Q: The target is a bacterial DUF6036 domain-containing protein: MNSQEFEHIVRAAAGITGQKEFIIIGSQSILGKFPDAPRVLRNSMELDLYPKDHPELADLISGCLGEYSTFHDTFKYYADGVSPATAILPTGWQHRLERFTSENTGGAVAYCLDPVDLAYAKLAAGRPKDIGYVVDLIRHRLIKPSALAGLIGQTEDSALREVLNERWQVVQAKKTPQDSPTIVSGIETPRGQSLGHPSSHNGAK

The starting minibinder is: QSREERISKRAAREIYAKLKRLDDLLIRLGNGPNPEEISEEAREIFQEIFQLMERSPVSEPLARRVRKLYRAFRAR

In silico complex, binder last:
């Protein structure tokens, strides 16, 4: 999804719901901070959102702008009206939201997930595509791995923290495609590699 | 194609056509006159869709669209 498609959905959602402020989750929330994000992070044509102050109106978004709607048939992109419970998010995520508005949102404001909170939500979802999304965030240096590790470590629910740590290990193994199993080498590799990329959810969308 | 596949494809096309009419009704319900008439027509169309789905298996994406559109009418 590009920024024009994102803006169109936000403007349309505002017209349908009568609301002016939206929470954006899922893979296309990356456009809030990184409108020029790599294509591998923008493959989805689905924008996942709900009205900030009236989340119960999200079903109108799905009905009017959803997959297989006349809107989708016409424009080839679509929205999903989600609930606040759809994404599993770390403490403090609301204070880190990326505010986006432009002349093309018609006075509406989109509050997108911070990329680290988006990565956390993808780990919590844990599908292969969600893990791949976090790997790509790190490879393209859009998040710091230490920031995501910090949020995982601060997770109070011990069962969730354990699942996140397991999936974090899978991400760490995949972020270096030729070298993922080499942690037993023991000696730090020479600093010849660019580091710093080295971060889901259908519920996070 | 088997006979069951042909029957399922015909049912899917009929449901899709009814969903397009429901899309129009949902917009008109929000912006137009006669909400009771529009709501009654939508109810009748959903009944027809549910009867088709009882008689013929449909794909999960199509079934998901039917459920999402039904929820949108309830939110109106």
């Amino acid at each position: 999804m590009n920024s024009q498609e994102f803006e169109h959905i936000v403007r349309a959602a505002a017209g349908i719901t009568g609301q002016k402020e939206f929470i954006i989750i899922g893979s296309q929330s990356i456009l809030g901070k990184f409108p020029d994000a790599p294509r591998v992070l923008r493959n989805s044509m689905e924008l996942d959102l709900y009205p900030k102050d009236h989340p119960e109106l999200a079903d109108l978004i799905s009905g009017c702008l959803g997959e297989y709607s006349t809107f989708h048939d016409t424009f080839k992109y679509y929205a999903d009206g989600v609930s606040p419970a759809t994404a599993i998010l770390p403490t403090g995520w609301q204070h880190r939201l990326e505010r986006f508005t432009s002349e093309n949102t018609g006075g509406a404001v989109a509050y997108c997930l911070d990329p680290v909170d988006l990565a956390y939500a993808k780990l919590a979802a844990g599908r292969p595509k969600d893990i791949g999304y976090v790997v790509d965030l790190i490879r393209h240096r859009l998040i710091k791995p230490s920031a995501l590790a910090g949020l995982i470590g601060q997770t109070e629910d011990s069962a969730l923290r354990e699942v996140l740590n397991e999936r974090w290990q899978v991400v760490q193994a995949k972020k270096t495609p030729q070298d993922s199993p080499t942690i037993v080498s023991g000696i730090e590799t020479p600093r010849g590699q660019s580091l710093g990329h080295p971060s889901s959810h259908n519920g996070a969308k | 194609q088997s006979r069951e596949e042909r029957i399922s494809k015909r049912a899917a096309r009929e449901i899709y056509a009814k969903l397009k009419r429901l899309d129009d009704l949902l917009i008109r319900l929000g912006n137009g006159p006669n909400p009771e008439e529009i709501s009654e027509e939508a109810r009748e169309i959903f009944q027809e869709i549910f009867q088709l789905m009882e008689r013929s298996p449909v794909s999960e994406p199509l079934a998901r669209r039917v459920r999402k559109l039904y929820r949108a009418f309830r939110a109106r």

A: All structures and binding outcomes here are computed by a model rather than measured.

Q: The first trial mutates binder Leu26 to Phe. In helix 1, the leucine rests against target Gly63 and Cys64. What happens?

A: Predicted binding is far weaker, and no reliable pose emerges. The aromatic ring is probably too bulky for a spot so close to the target's helix.

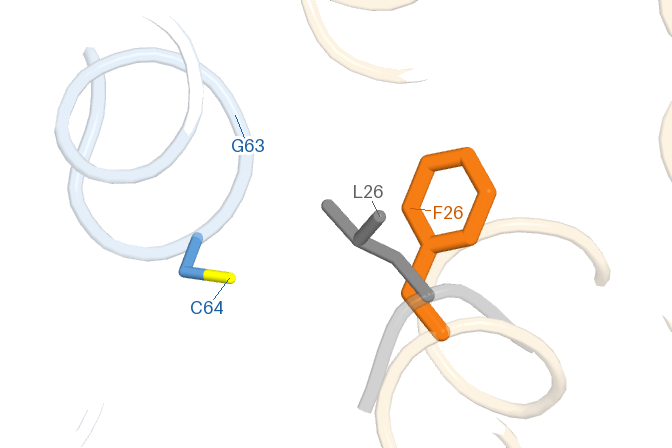
Leu26 to Phe, overlaid on the earlier pose, with the old side chain gray, the new one orange and target Gly63 and Cys64 blue. In every panel, a dashed line is a polar contact in that particular model; the description keeps to bonds found in a majority of the models.

Q: What about binder Ile27 to Ala? This helix 1 residue has no consistent contact with the target.

A: The variant is much less likely to bind, by the model, which cannot place it confidently. Contacts don't explain this, though isoleucine may support the binder's own packing.

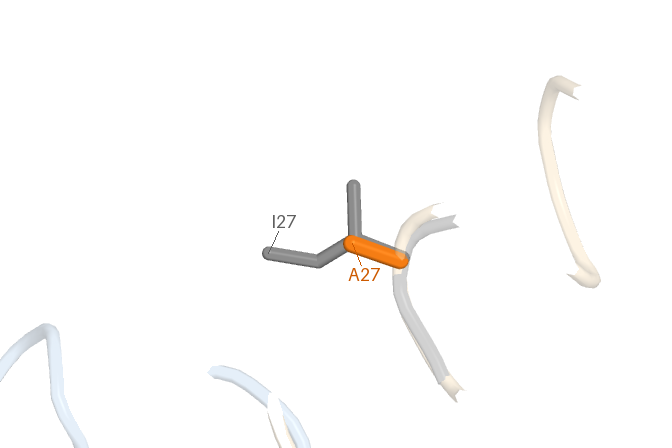
Ile27 to Ala, overlaid on the earlier pose, with no target residue close enough to draw.

Q: Binder Ala75, in helix 3, sits against target Leu60. How does Ala75 to Asn fare?

A: It is far inferior by the score and has no dependable pose. A polar amide likely makes a poor partner for leucine's hydrocarbon side chain.

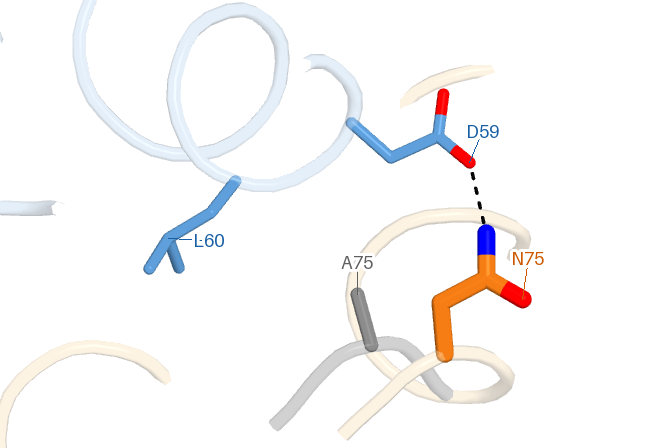
Ala75 to Asn, with target Asp59 and Leu60.

Q: Next is binder Arg65 to Asp, in helix 3. The arginine hydrogen-bonds to the backbone of target Ser62 and Gly63 and lies against Tyr68 and Ser69.

A: That is predicted to weaken binding greatly, leaving the pose uncertain. Short, negatively charged aspartate presumably cannot replace arginine as a donor to backbone carbonyls.

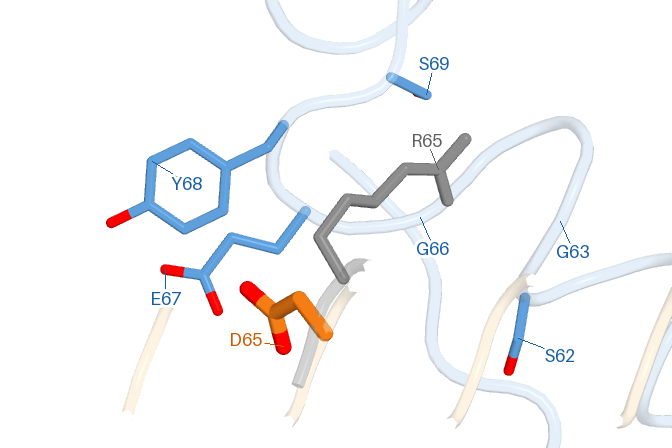
Arg65 to Asp, overlaid on the earlier pose, with target Ser62, Gly63, Tyr68 and Ser69.

Q: And binder Arg64 to Lys, where the arginine only grazes target Glu67?

A: Predicted binding is weaker. Lysine makes no lasting contact, perhaps because it is shorter. Binder Lys68 also ceases to sit near the like charge of target Lys205, but any relief falls short.

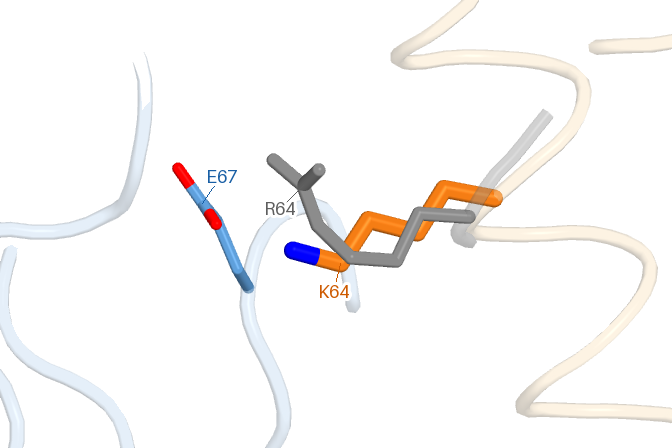
Arg64 to Lys, with target Glu67.

Q: Suppose binder Arg65, with its backbone hydrogen bonds to target Ser62 and Gly63, becomes Lys.

A: By the score it is far inferior, with no trustworthy pose. Positive charge alone seems insufficient: arginine's flat guanidinium group can bridge several acceptors in a geometry that lysine cannot copy. The starting design remains the running best.

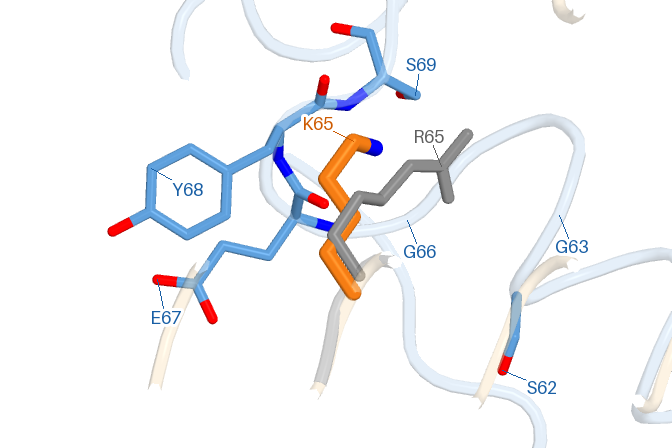
Arg65 to Lys, overlaid on the earlier pose, with target Ser62, Gly63, Tyr68 and Ser69.

Q: Binder Pro33 lies in a loop and has no regular target contact. What does Pro33 to Glu do?

A: It is predicted to strengthen binding and joins the running best. Glu33 makes no steady contact either, but binder Arg64 gains a salt bridge with target Glu67, and binder Lys68 is no longer near target Lys205. The benefit may be indirect, through a small change in how the helices sit.

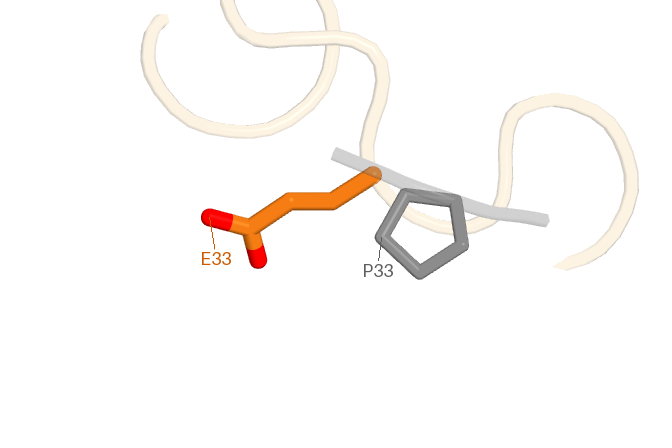
Pro33 to Glu, with no target residue close enough to draw.

Q: On that background, what of binder Arg76 to Phe? This terminal residue leans on target Leu60.

A: The model rates it less likely to bind. Phenylalanine still meets target Leu60, so the contacts leave the drop unexplained. Arginine's charge may suit the acidic residues along that target helix.

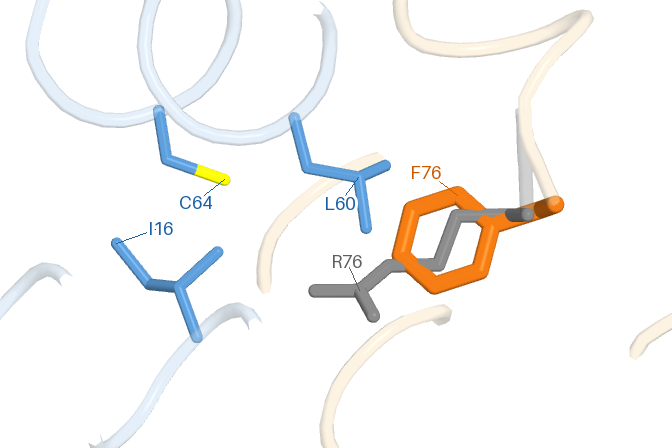
Arg76 to Phe, with target Ile16, Leu60 and Cys64.

Q: Binder Asp23, in helix 1, nestles against target Thr70 and hydrogen-bonds to its side chain and backbone. How about Asp23 to Glu?

A: Binding is predicted to be weaker. Glutamate keeps both hydrogen bonds, but its packing shifts from target Thr70 to Ser69. The extra methylene probably spoils a close fit.

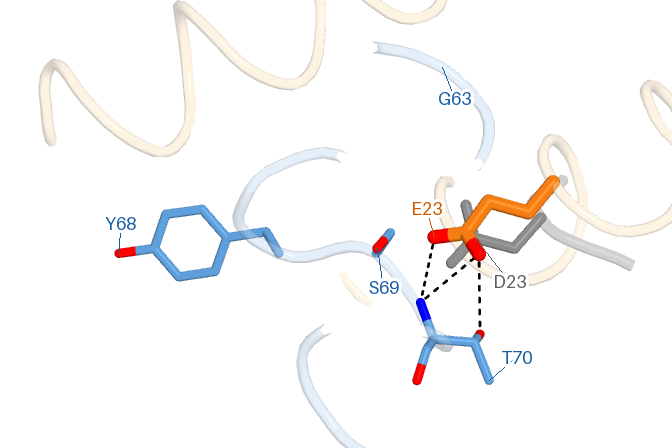
Asp23 to Glu, with target Ser69 and Thr70.

Q: Another trial changes binder Ala75, the neighbor of target Leu60, to Val.

A: This is superior by the score, so the running best now carries Glu33 and Val75. Valine contacts the same leucine, likely covering it with more nonpolar surface. Asparagine is similar in size, which suggests that hydrophobicity is what counts here.

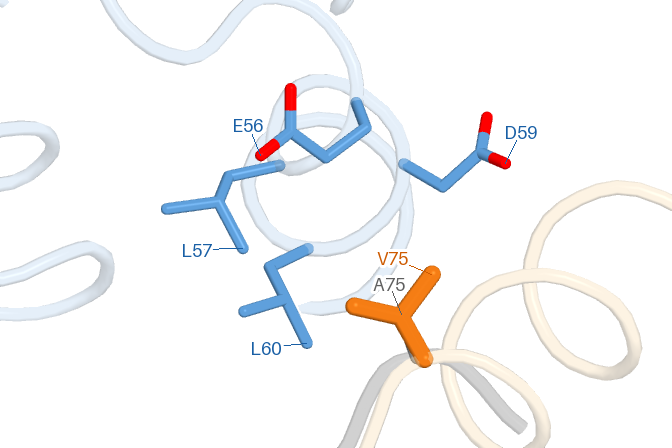
Ala75 to Val, with target Asp59 and Leu60.

Q: What follows from binder Arg65 to Phe, given that arginine both bonds to the target backbone and presses on target Tyr68 and Ser69?

A: Predicted binding is much weaker, and the model settles on no convincing pose. A ring offers packing but no hydrogen-bond donors, which this site appears to need.

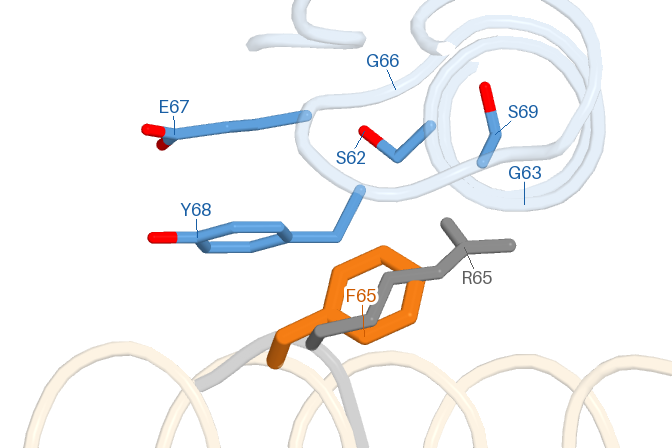
Arg65 to Phe, overlaid on the earlier pose, with target Ser62, Gly63, Tyr68 and Ser69.

Q: Binder Pro61, in helix 3, rests on target Tyr68. And if Pro61 becomes Phe?

A: The design is far less likely to bind, by the model, and its placement is unreliable. Phenylalanine may crowd the tyrosine, or the helix may depend on proline's rigid backbone.

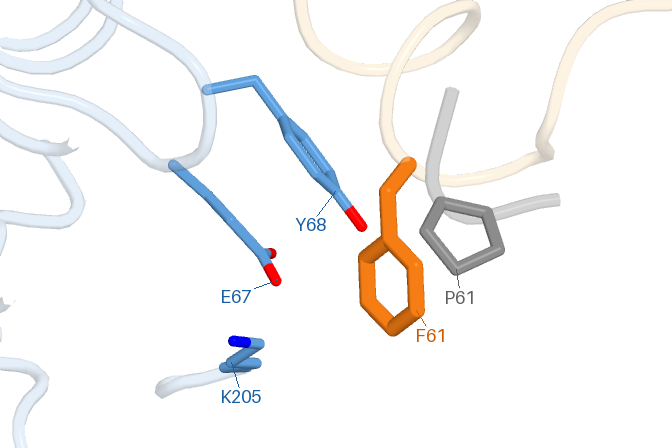
Pro61 to Phe, with target Glu67, Tyr68 and Lys205.

Q: How does binder Tyr16 to His turn out? From helix 1, the tyrosine hydrogen-bonds to target Asp73.

A: The mutation is predicted to weaken binding sharply. Histidine lies against target Tyr68 instead, and binder Asp23 loses its packing on target Thr70. The shorter side chain probably cannot reach the aspartate as tyrosine's hydroxyl does.

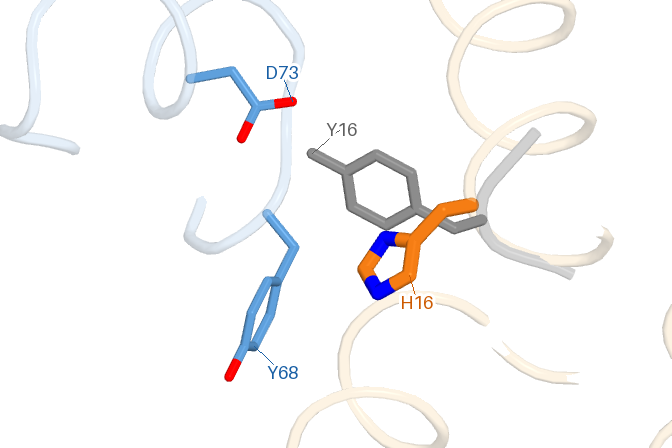
Tyr16 to His, with target Tyr68 and Asp73.

Q: Then comes binder Gly30 to Ile, at a helix 1 position with no stable target contact.

A: Predicted binding is stronger, and Ile30 joins Glu33 and Val75 in the running best. It lightly brushes target Ile16, Leu60 and Cys64, while binder Ile27 now packs against that cysteine. Isoleucine plausibly extends the hydrophobic patch, and replacing flexible glycine may also steady the helix.

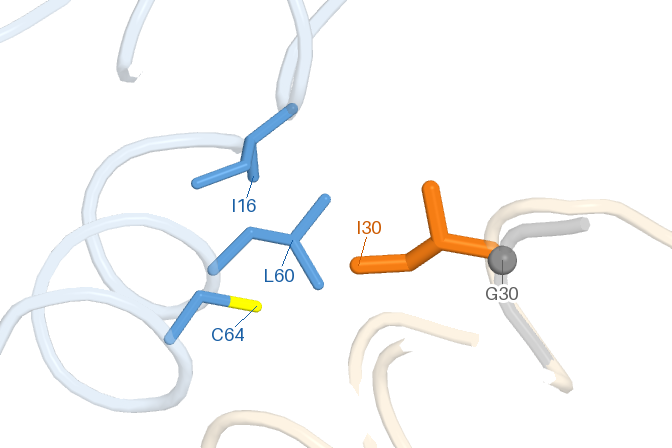
Gly30 to Ile, with target Ile16, Leu60 and Cys64.

Q: With Ile30 present, what does binder Arg65 to Phe do? The arginine still bonds to the backbone of target Ser62 and Gly63.

A: It is far inferior by the score, although this time there is a pose to inspect. The ring lies against target Glu67, Tyr68 and Ser69, and binder Tyr16 and Ala72 gain packing on target Tyr68 and Leu60, respectively.

Arginine's hydrogen bonds vanish, however, as do those from binder Tyr16 to target Asp73 and from binder Lys20 and Asp23 to the backbone of target Tyr68 and Thr70. Added packing apparently cannot make up for that polar network.

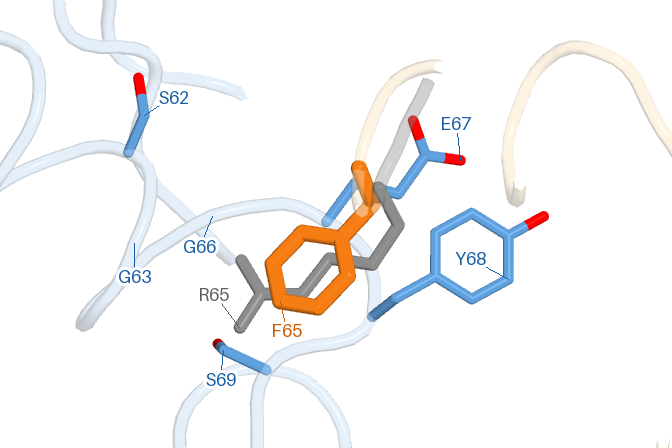
Arg65 to Phe, with target Ser62, Gly63, Glu67, Tyr68 and Ser69.

Q: Binder Arg6, early in helix 1, makes no persistent target contact. What about Arg6 to Pro?

A: Predicted binding is essentially unchanged, and the mutation is not kept. Proline makes no contact either, and any helix distortion is probably too remote to matter.

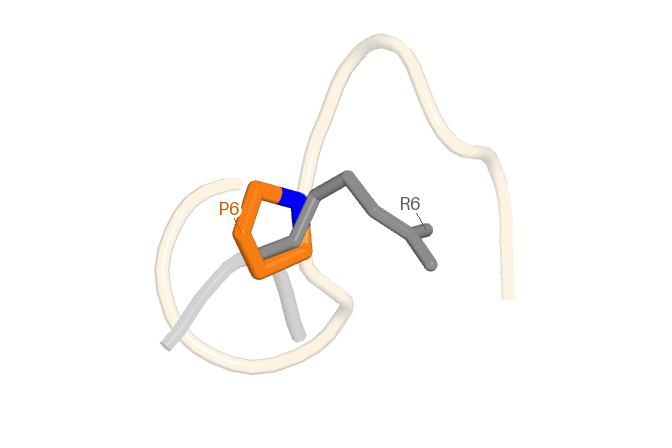
Arg6 to Pro, with no target residue close enough to draw.

Q: And binder Leu52 to Ile, in helix 2, where the leucine has no steady hold on the target?

A: The two are about level by the score, so leucine stays. Isoleucine also stays off the interface and likely fills much the same role in the fold.

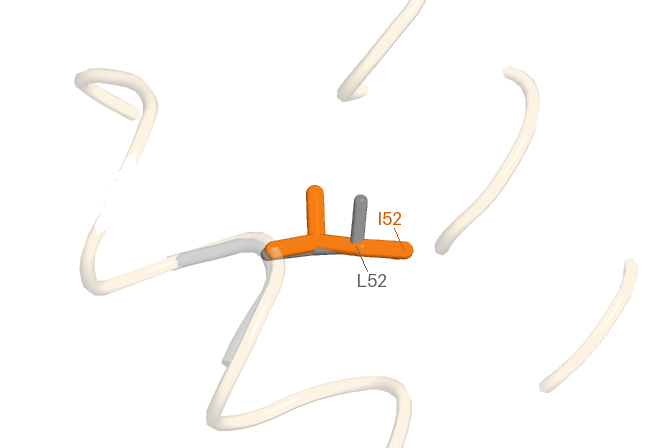
Leu52 to Ile, with no target residue close enough to draw.

Q: Which design is best overall?

A: The one combining Gly30 to Ile, Pro33 to Glu and Ala75 to Val. Its predicted binding is far stronger than the starting design's, and its interface is modelled with confidence.

Its sequence is: QSREERISKRAAREIYAKLKRLDDLLIRLINGENPEEISEEAREIFQEIFQLMERSPVSEPLARRVRKLYRAFRVR

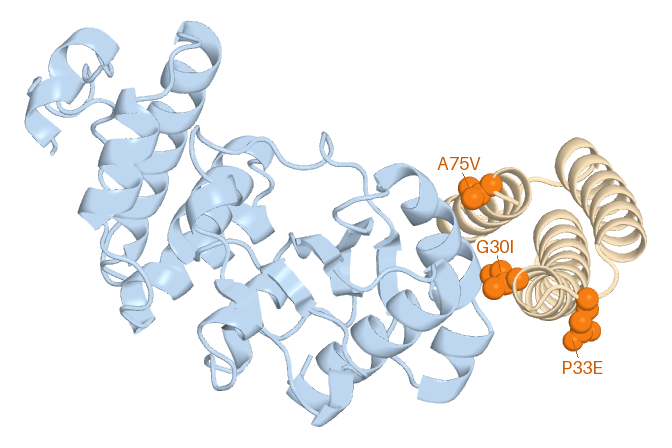
The final complex, with the target pale blue, the binder pale orange and the mutated side chains as orange spheres.

Q: What does this target want from a binder?

A: The predictions favor precise polar contacts beside a snug hydrophobic patch. On the polar side, they favor binder Arg65 for the backbone of target Ser62 and Gly63, binder Tyr16 for target Asp73, and binder Asp23 for target Thr70. Binder Lys20, Arg64, Lys68 and Arg71 form modelled salt bridges with target Asp73, Glu67, Asp80 and Asp59, respectively, though only Arg64 is varied in these trials.

Around target Leu60, Gly63 and Cys64, the model prefers aliphatic side chains: binder Leu26, Ile27, Ile30 and Val75. It also favors compact binder Pro61 against target Tyr68, and Glu33 in the binder's loop.

It disfavors phenylalanine at binder positions 26, 61, 65 and 76, a polar amide at 75 and trimming Ile27. Even conservative swaps, such as lysine at 64 or 65 and glutamate at 23, weaken predicted binding, so reach and shape appear to matter alongside charge.